# Charge and Shape on a Fasciclin Surface

How does a small protein grip a surface where acidic side chains lie among alanines, valines and leucines? Nonpolar groups gain from being covered, while carboxylates are costly to pull out of water without a partner. That was the problem posed by a largely helical face of our target, an uncharacterized surface protein with fasciclin (FAS1) repeats from Rhodobacterales.

The target sequence: MFNRTPLATTLAAAAFSVAGTFANASNIVEIAAGDERFSTLVAAVSAAGLAETLSGPGPFTVYAPVNDAFAALPAGTVETLLKPENKGQLTNILLYHVDDRNLPAAQIPSGSTYFKPVLADKRLCITKSSDGVTIADGTGDVANVIIADIQADNGVIHVIDKVLIPGARPNCH

We began with a 68-residue minibinder that faced it with two helices: SEKRRKRLERLRKNEKKEYEKEHKKLEKKLKKAEGKDPKKAERIERQLRINTLLFNKFDDYIDKALSD

Backbone model:
């Protein structure tokens, strides 16, 4: 009978666990960059210069629009926002999608609640029901959370089907 | 159109310039941290990898936009 390495296998698993502690965790930016559904969001994060911020220790919650959400914006909107002279506007839109708290779906209260994004003086209205989670933005339009609770080492990602646009305080009742 | 193509290439050029500037800045910080502050050096090395990944993804986005 050939027993290759029961102790070495155990020791190798422990070594991978220690190395895995340093190497297995992915932050929000790394997760988004690894998924083709977020290629537009990733390009926007790069152009806004937010990679270091969103790779930081957190905690962060990011409401991440898929590519189809960006495609629903008026033609040329993304290309206009990517211009260097519009970097401030791009940054504001992206920070509207960020909360500096860890907000998994379980932490969202049932019903409609105002949430304070990182973008100063703006609000989101998040509605949690048996049908799921929705987010109303400054235009009064509603995004659906289509995938909740993607875990990152510095927070959580909720995937949404509409780009959140800053504006007036949404109706939250 | 040719106007849109020139605009997209200008965006690529600008982002490459900003990426190279930040990459050089982080390499200087890494050199200062190496052998003195291992946790800081590790954070900077991770940030260098992330910044390179993001620039490559931006470049791919431009390539895809040019194909349309």

All the structures and outcomes here were computed, and none was measured. Each variant carried one mutation, made on the best design so far and compared with it.

## 1. Arginine in place of Gln47

Gln47, on the binder's second helix, rested against the target's Glu52. The variant with arginine there was predicted to bind far less strongly, and it was set aside.

No reliable bound arrangement emerged. Arginine beside a glutamate sounds attractive, and the contacts did not explain the loss. Perhaps the longer side chain did not fit.

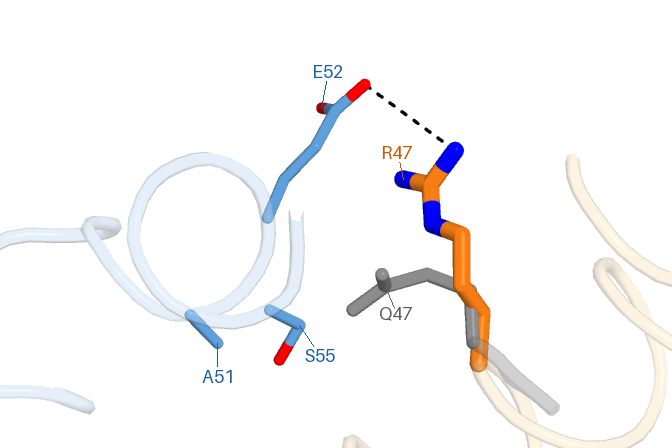
Arginine in place of binder Gln47, near target Ala51, Glu52 and Ser55, with the old side chain gray, the new one orange and target residues blue. These views use one predicted model apiece and draw its polar contacts as dashes; the text goes by what most predictions agree on, which may be fewer bonds.

## 2. Tyrosine in place of Lys57

Further along that helix, Lys57 formed a salt bridge with the target's Glu36 and lay against its Val42. What tyrosine did to predicted binding was weaken it greatly.

The model could not place this variant with confidence. Lysine offers a flexible hydrocarbon stem with a charged tip, and a neutral ring probably could not serve both neighbors.

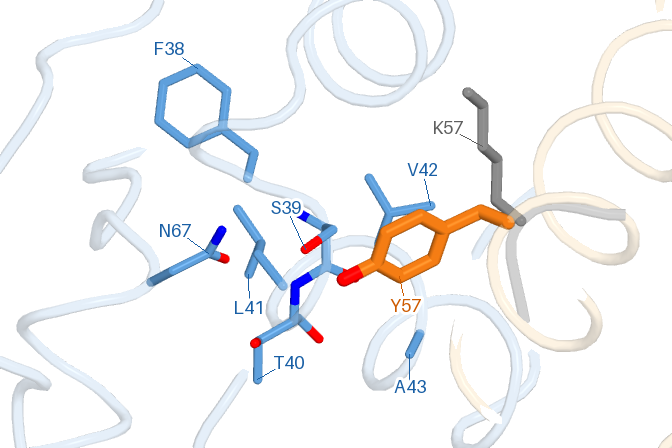
Tyrosine in place of binder Lys57, overlaid on the earlier pose near target Ser39, Val42 and Ala43.

## 3. Histidine in place of Lys57

Next, histidine replaced the same lysine, the partner of the target's Glu36 and Val42. The computed outcome for binding was a steep decline.

Again the docking was uncertain. Histidine is shorter and mostly uncharged at neutral pH, so it likely could not sustain the salt bridge. Lysine stayed.

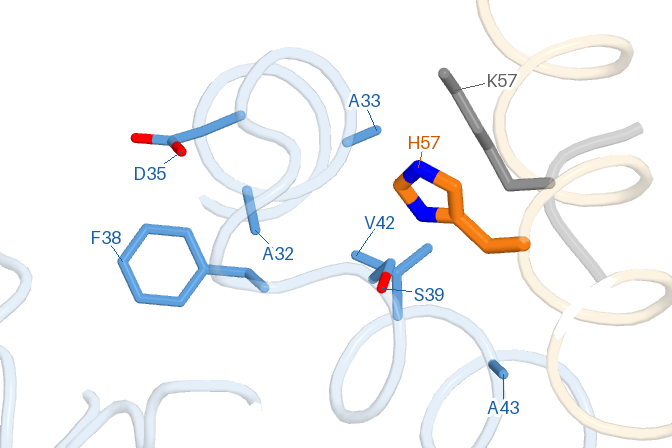
Histidine in place of binder Lys57, near target Ala33, Asp35 and Val42.

## 4. Threonine in place of Leu8

On the binder's first helix, Leu8 touched the target's Glu79. From what the model said, threonine there likely diminished binding a great deal, so leucine was kept.

The complex had no dependable geometry. Threonine is smaller, more polar and less comfortable in a helix, so the damage may have involved the binder's own structure as well as the contact.

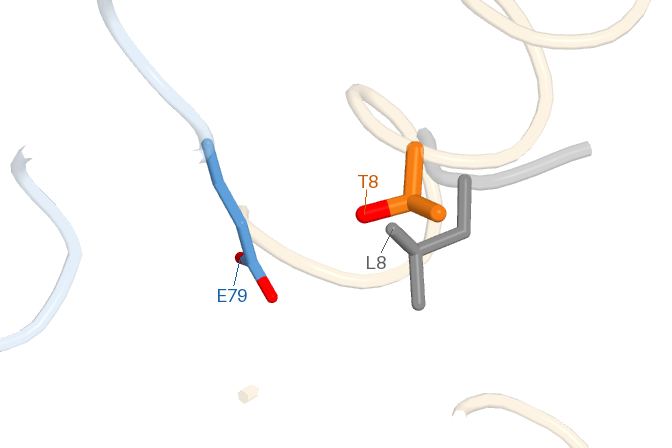
Threonine in place of binder Leu8, overlaid on the earlier pose beside target Glu79.

## 5. Leucine in place of Arg46

Arg46, on the second helix, made salt bridges to the target's Glu30 and Asp153 and a hydrogen bond to the backbone of its Ala25. The leucine variant was predicted to bind much less strongly and was dropped.

It found no convincing seat on the target. Leucine can supply neither charge nor side-chain hydrogen bonds, which presumably left this acidic pocket unsatisfied.

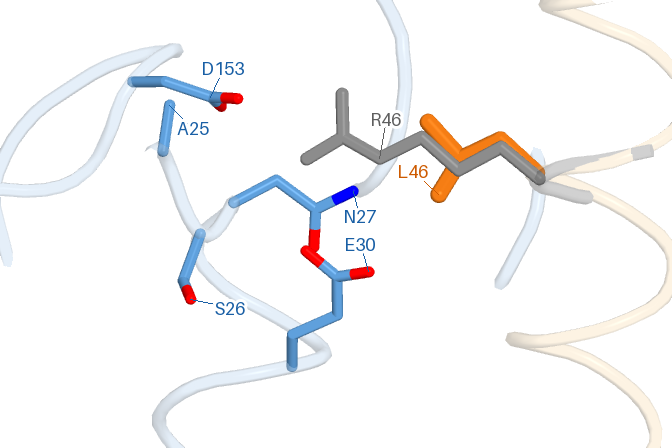
Leucine in place of binder Arg46, overlaid on the earlier pose near target Ala25, Glu30 and Asp153.

## 6. Tryptophan in place of Tyr61

Late in the second helix, Tyr61 sat against the target's Thr40, Ala43 and Leu82. What tryptophan did to modelled binding was strengthen it, and this variant became the best design so far.

Tryptophan kept those neighbors, reached the target's Val78 and added a hydrogen bond to Thr40. Its broader ring probably covered more nonpolar surface, while the indole NH offered a donor for the threonine.

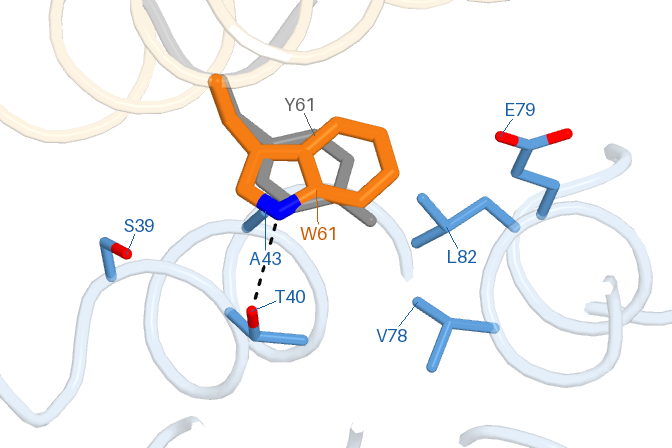
Tryptophan in place of binder Tyr61, among target Thr40, Ala43, Val78 and Leu82.

## 7. Glutamate in place of Lys57

With Trp61 installed, Lys57 still paired with the target's Glu36 and touched Val42. It was changed to glutamate, and the predicted outcome for binding was a sharp decline.

No trustworthy complex formed in the model. Reversing the charge would have turned attraction to Glu36 into repulsion, so we can reasonably suspect electrostatics. Lysine remained.

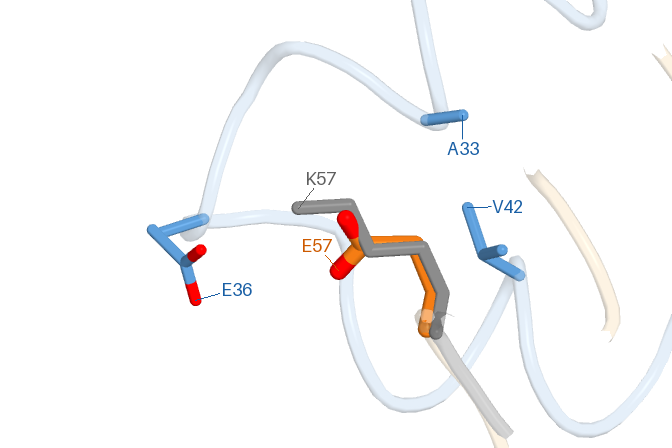
Glutamate in place of binder Lys57, overlaid on the earlier pose near target Ala33, Glu36 and Val42.

## 8. Tyrosine in place of Arg46

In the best design so far, Arg46 bridged the target's Glu30 and Asp153. By the model's account, tyrosine likely diminished binding severely, and arginine was retained.

The binder's position was left unresolved. Tyrosine can donate a hydrogen bond, but like leucine it is neutral, suggesting that these carboxylates needed a positive charge.

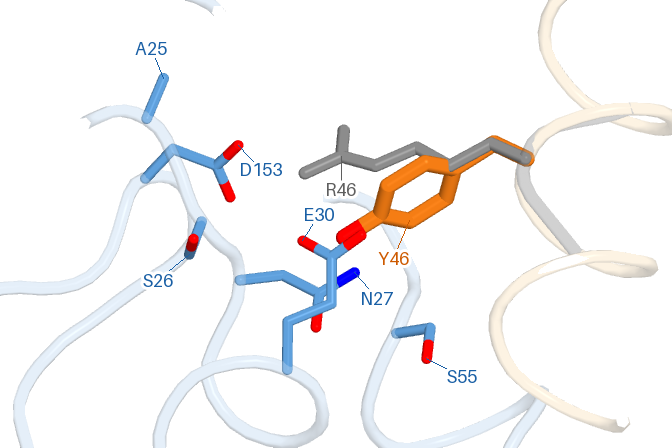
Tyrosine in place of binder Arg46, overlaid on the earlier pose near target Glu30 and Asp153.

## 9. Leucine in place of Lys57

Leucine then took the place of the lysine spanning the target's Glu36 and Val42. This variant was expected to bind far less strongly, and it was not kept.

It too lacked a credible binding mode. Leucine might suit the valine but offers the glutamate nothing. Tyrosine, histidine, glutamate and leucine all gave up a long, positively charged side chain, the likeliest common cause.

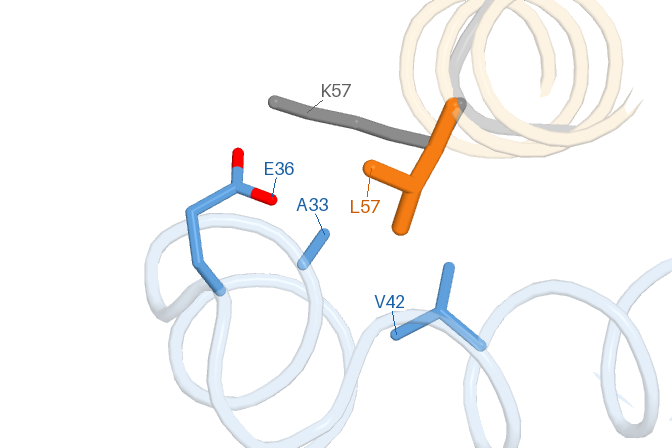
Leucine in place of binder Lys57, overlaid on the earlier pose near target Ala33, Glu36 and Val42.

## 10. Arginine in place of Lys29

Lys29, on the binder's first helix, had no lasting contact with the target. What arginine did to computed binding was strengthen it, and the mutation was carried forward alongside Trp61.

Arginine did not engage the target either, so the contacts could not account for the gain. An indirect effect on the helix was possible.

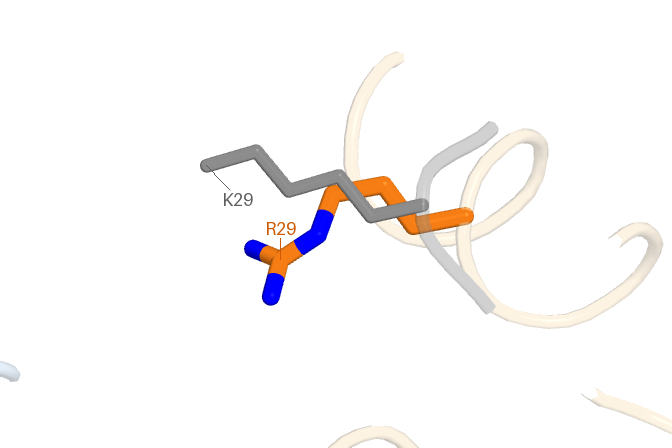
Arginine in place of binder Lys29, with no target residue close enough to draw.

## 11. Leucine in place of Arg7

Early in the first helix, Arg7 formed a salt bridge with the target's Glu79 and leaned against its Lys83. It was changed to leucine. The predicted outcome for binding was a large improvement, giving a new best design so far.

Leucine gave up the salt bridge but stayed against Lys83. Elsewhere, the binder's Arg10 gained a salt bridge to the target's Glu85, while also approaching the like-charged Lys83. The binder's Glu15 met the target's Ser46, and Leu8 left Glu79. Plausibly, leucine suited the lysine's hydrocarbon stem better than another cation did, and let the helix resettle.

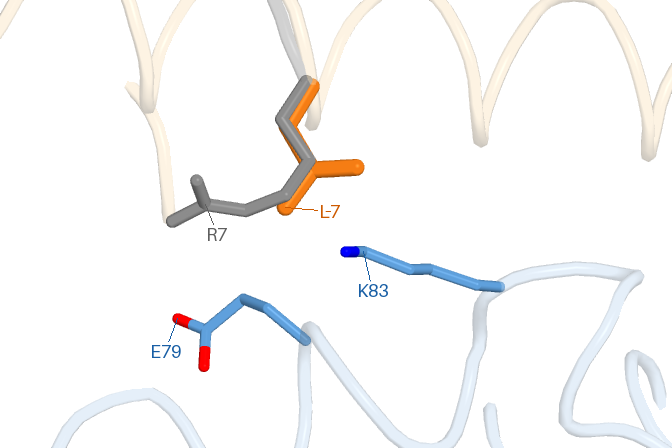
Leucine in place of binder Arg7, near target Glu79 and Lys83.

## 12. Glutamine in place of His23

His23, on the first helix, made no consistent contact with the target. From what the model said, glutamine likely had little effect on binding, and histidine stayed.

Glutamine also remained clear of the target, which probably explains why this polar exchange mattered so little.

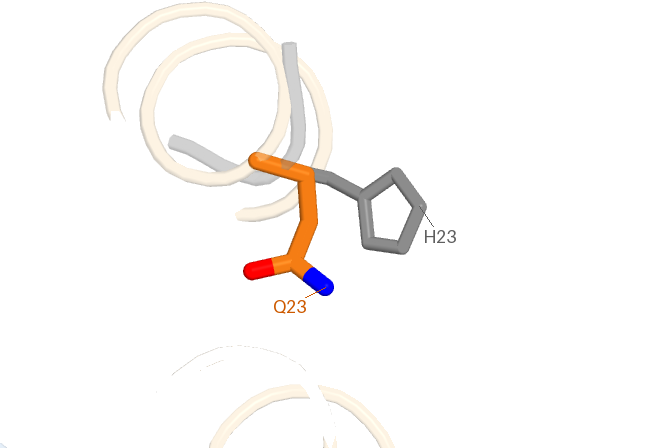
Glutamine in place of binder His23, with no target residue within drawing range.

## 13. Valine in place of Ile44

Ile44 belonged to the second helix and lay outside the interface. The valine variant was predicted to bind about as strongly and was not adopted.

Valine picked up no persistent target contact. The binder apparently tolerated a slightly smaller branched side chain here.

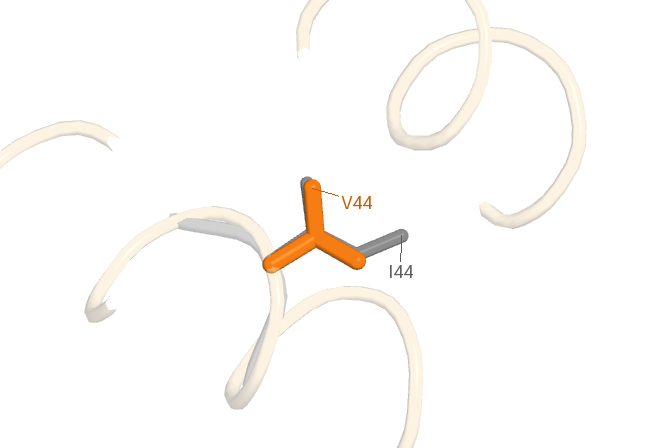
Valine in place of binder Ile44, with no target residue near enough to show.

## 14. Proline in place of Arg4

Near the binder's N-terminus, Arg4 made a salt bridge to the target's Glu79. What proline did to predicted binding was weaken it, so arginine was kept.

Proline had no stable hold on the target. With Arg7 already replaced, Glu79 lost its remaining salt bridge, a likely cause, though proline may also have disturbed the helix.

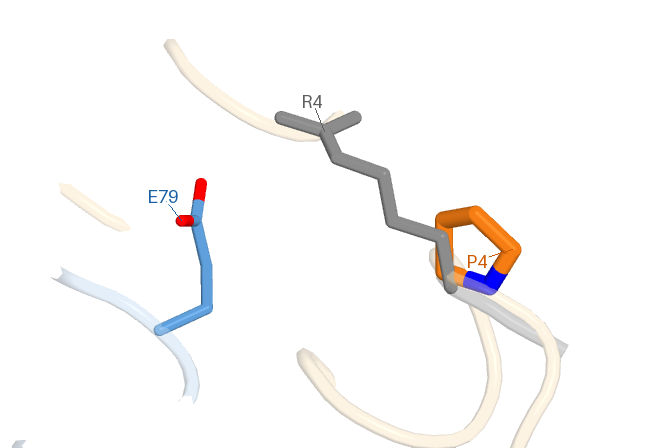
Proline in place of binder Arg4, near target Glu79.

## 15. Phenylalanine in place of Trp61

The binder's Trp61 now hydrogen-bonded to the target's Thr40 and nestled against Thr40, Ala43, Val78, Glu79 and Leu82. It was changed to phenylalanine. The computed outcome for binding was a decline, and tryptophan stayed.

Phenylalanine touched Thr40, Ala43 and Leu82, much as tyrosine had, but lost the hydrogen bond and the reach to Val78 and Glu79. Both comparisons pointed to tryptophan's size and hydrogen bond, without separating the two.

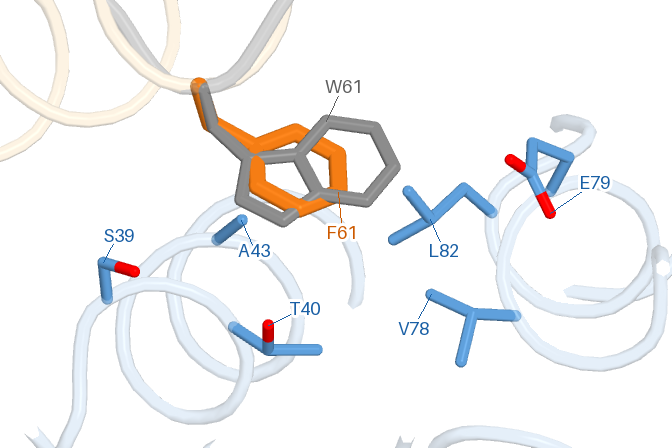
Phenylalanine in place of binder Trp61, among target Thr40, Ala43, Val78, Glu79 and Leu82.

## 16. Glycine in place of Ile50

Midway along the second helix, Ile50 pressed against the target's Glu30. According to the model, glycine likely diminished binding greatly, and it was rejected.

That contact vanished, and the binder lost its Arg46 salt bridge to Asp153 and its Glu15 interactions with Ser46. New hydrogen bonds, from Gln47 to the target's Glu52 and from Lys57 to its Ala33 backbone, did not compensate, nor did Glu15 meeting the target's Ala47. Glycine probably left a gap and loosened the helix.

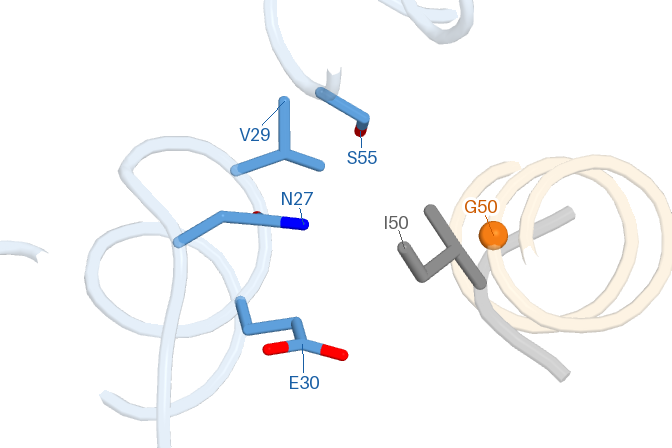
Glycine in place of binder Ile50, near target Asn27, Val29 and Glu30.

## What this target asked of a binder

The best design overall combined Leu7, Arg29 and Trp61, and was predicted to bind far better than the starting design, with a confidently modelled interface.

Its sequence: SEKRRKLLERLRKNEKKEYEKEHKKLEKRLKKAEGKDPKKAERIERQLRINTLLFNKFDDWIDKALSD

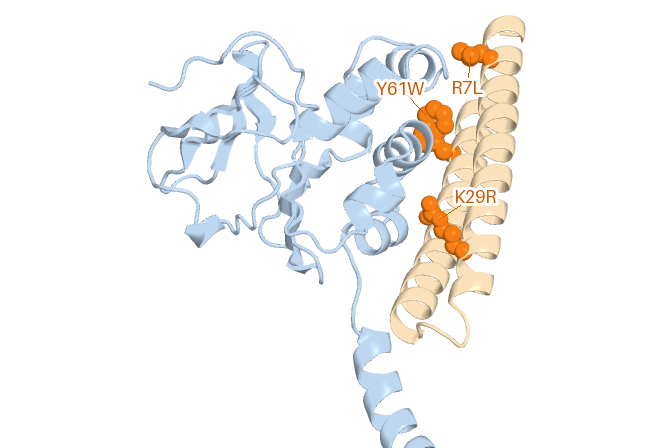
The whole final complex, with the target pale blue, the binder pale orange and the side chains that differ from the start as orange spheres.

The predictions favored long, positive binder side chains at the target's acidic sites: Arg46 for Glu30 and Asp153, Lys57 for Glu36, and Arg4 for Glu79. Charge was not welcome everywhere, since leucine beat arginine at position 7, beside the target's Lys83, and glutamine beat it at position 47. Arginine was preferred at position 29, for unclear reasons.

They also favored nonpolar bulk, with tryptophan at 61 over the target's Thr40, Ala43, Val78 and Leu82, and isoleucine at 50 against Glu30. The binder's Leu11, Leu53, Leu54 and Phe58 supplied further nonpolar contact, though none was varied.

By these predictions, the things to avoid were neutral or acidic replacements at 46 and 57, a smaller ring at 61, glycine at 50, proline at 4 and threonine at 8.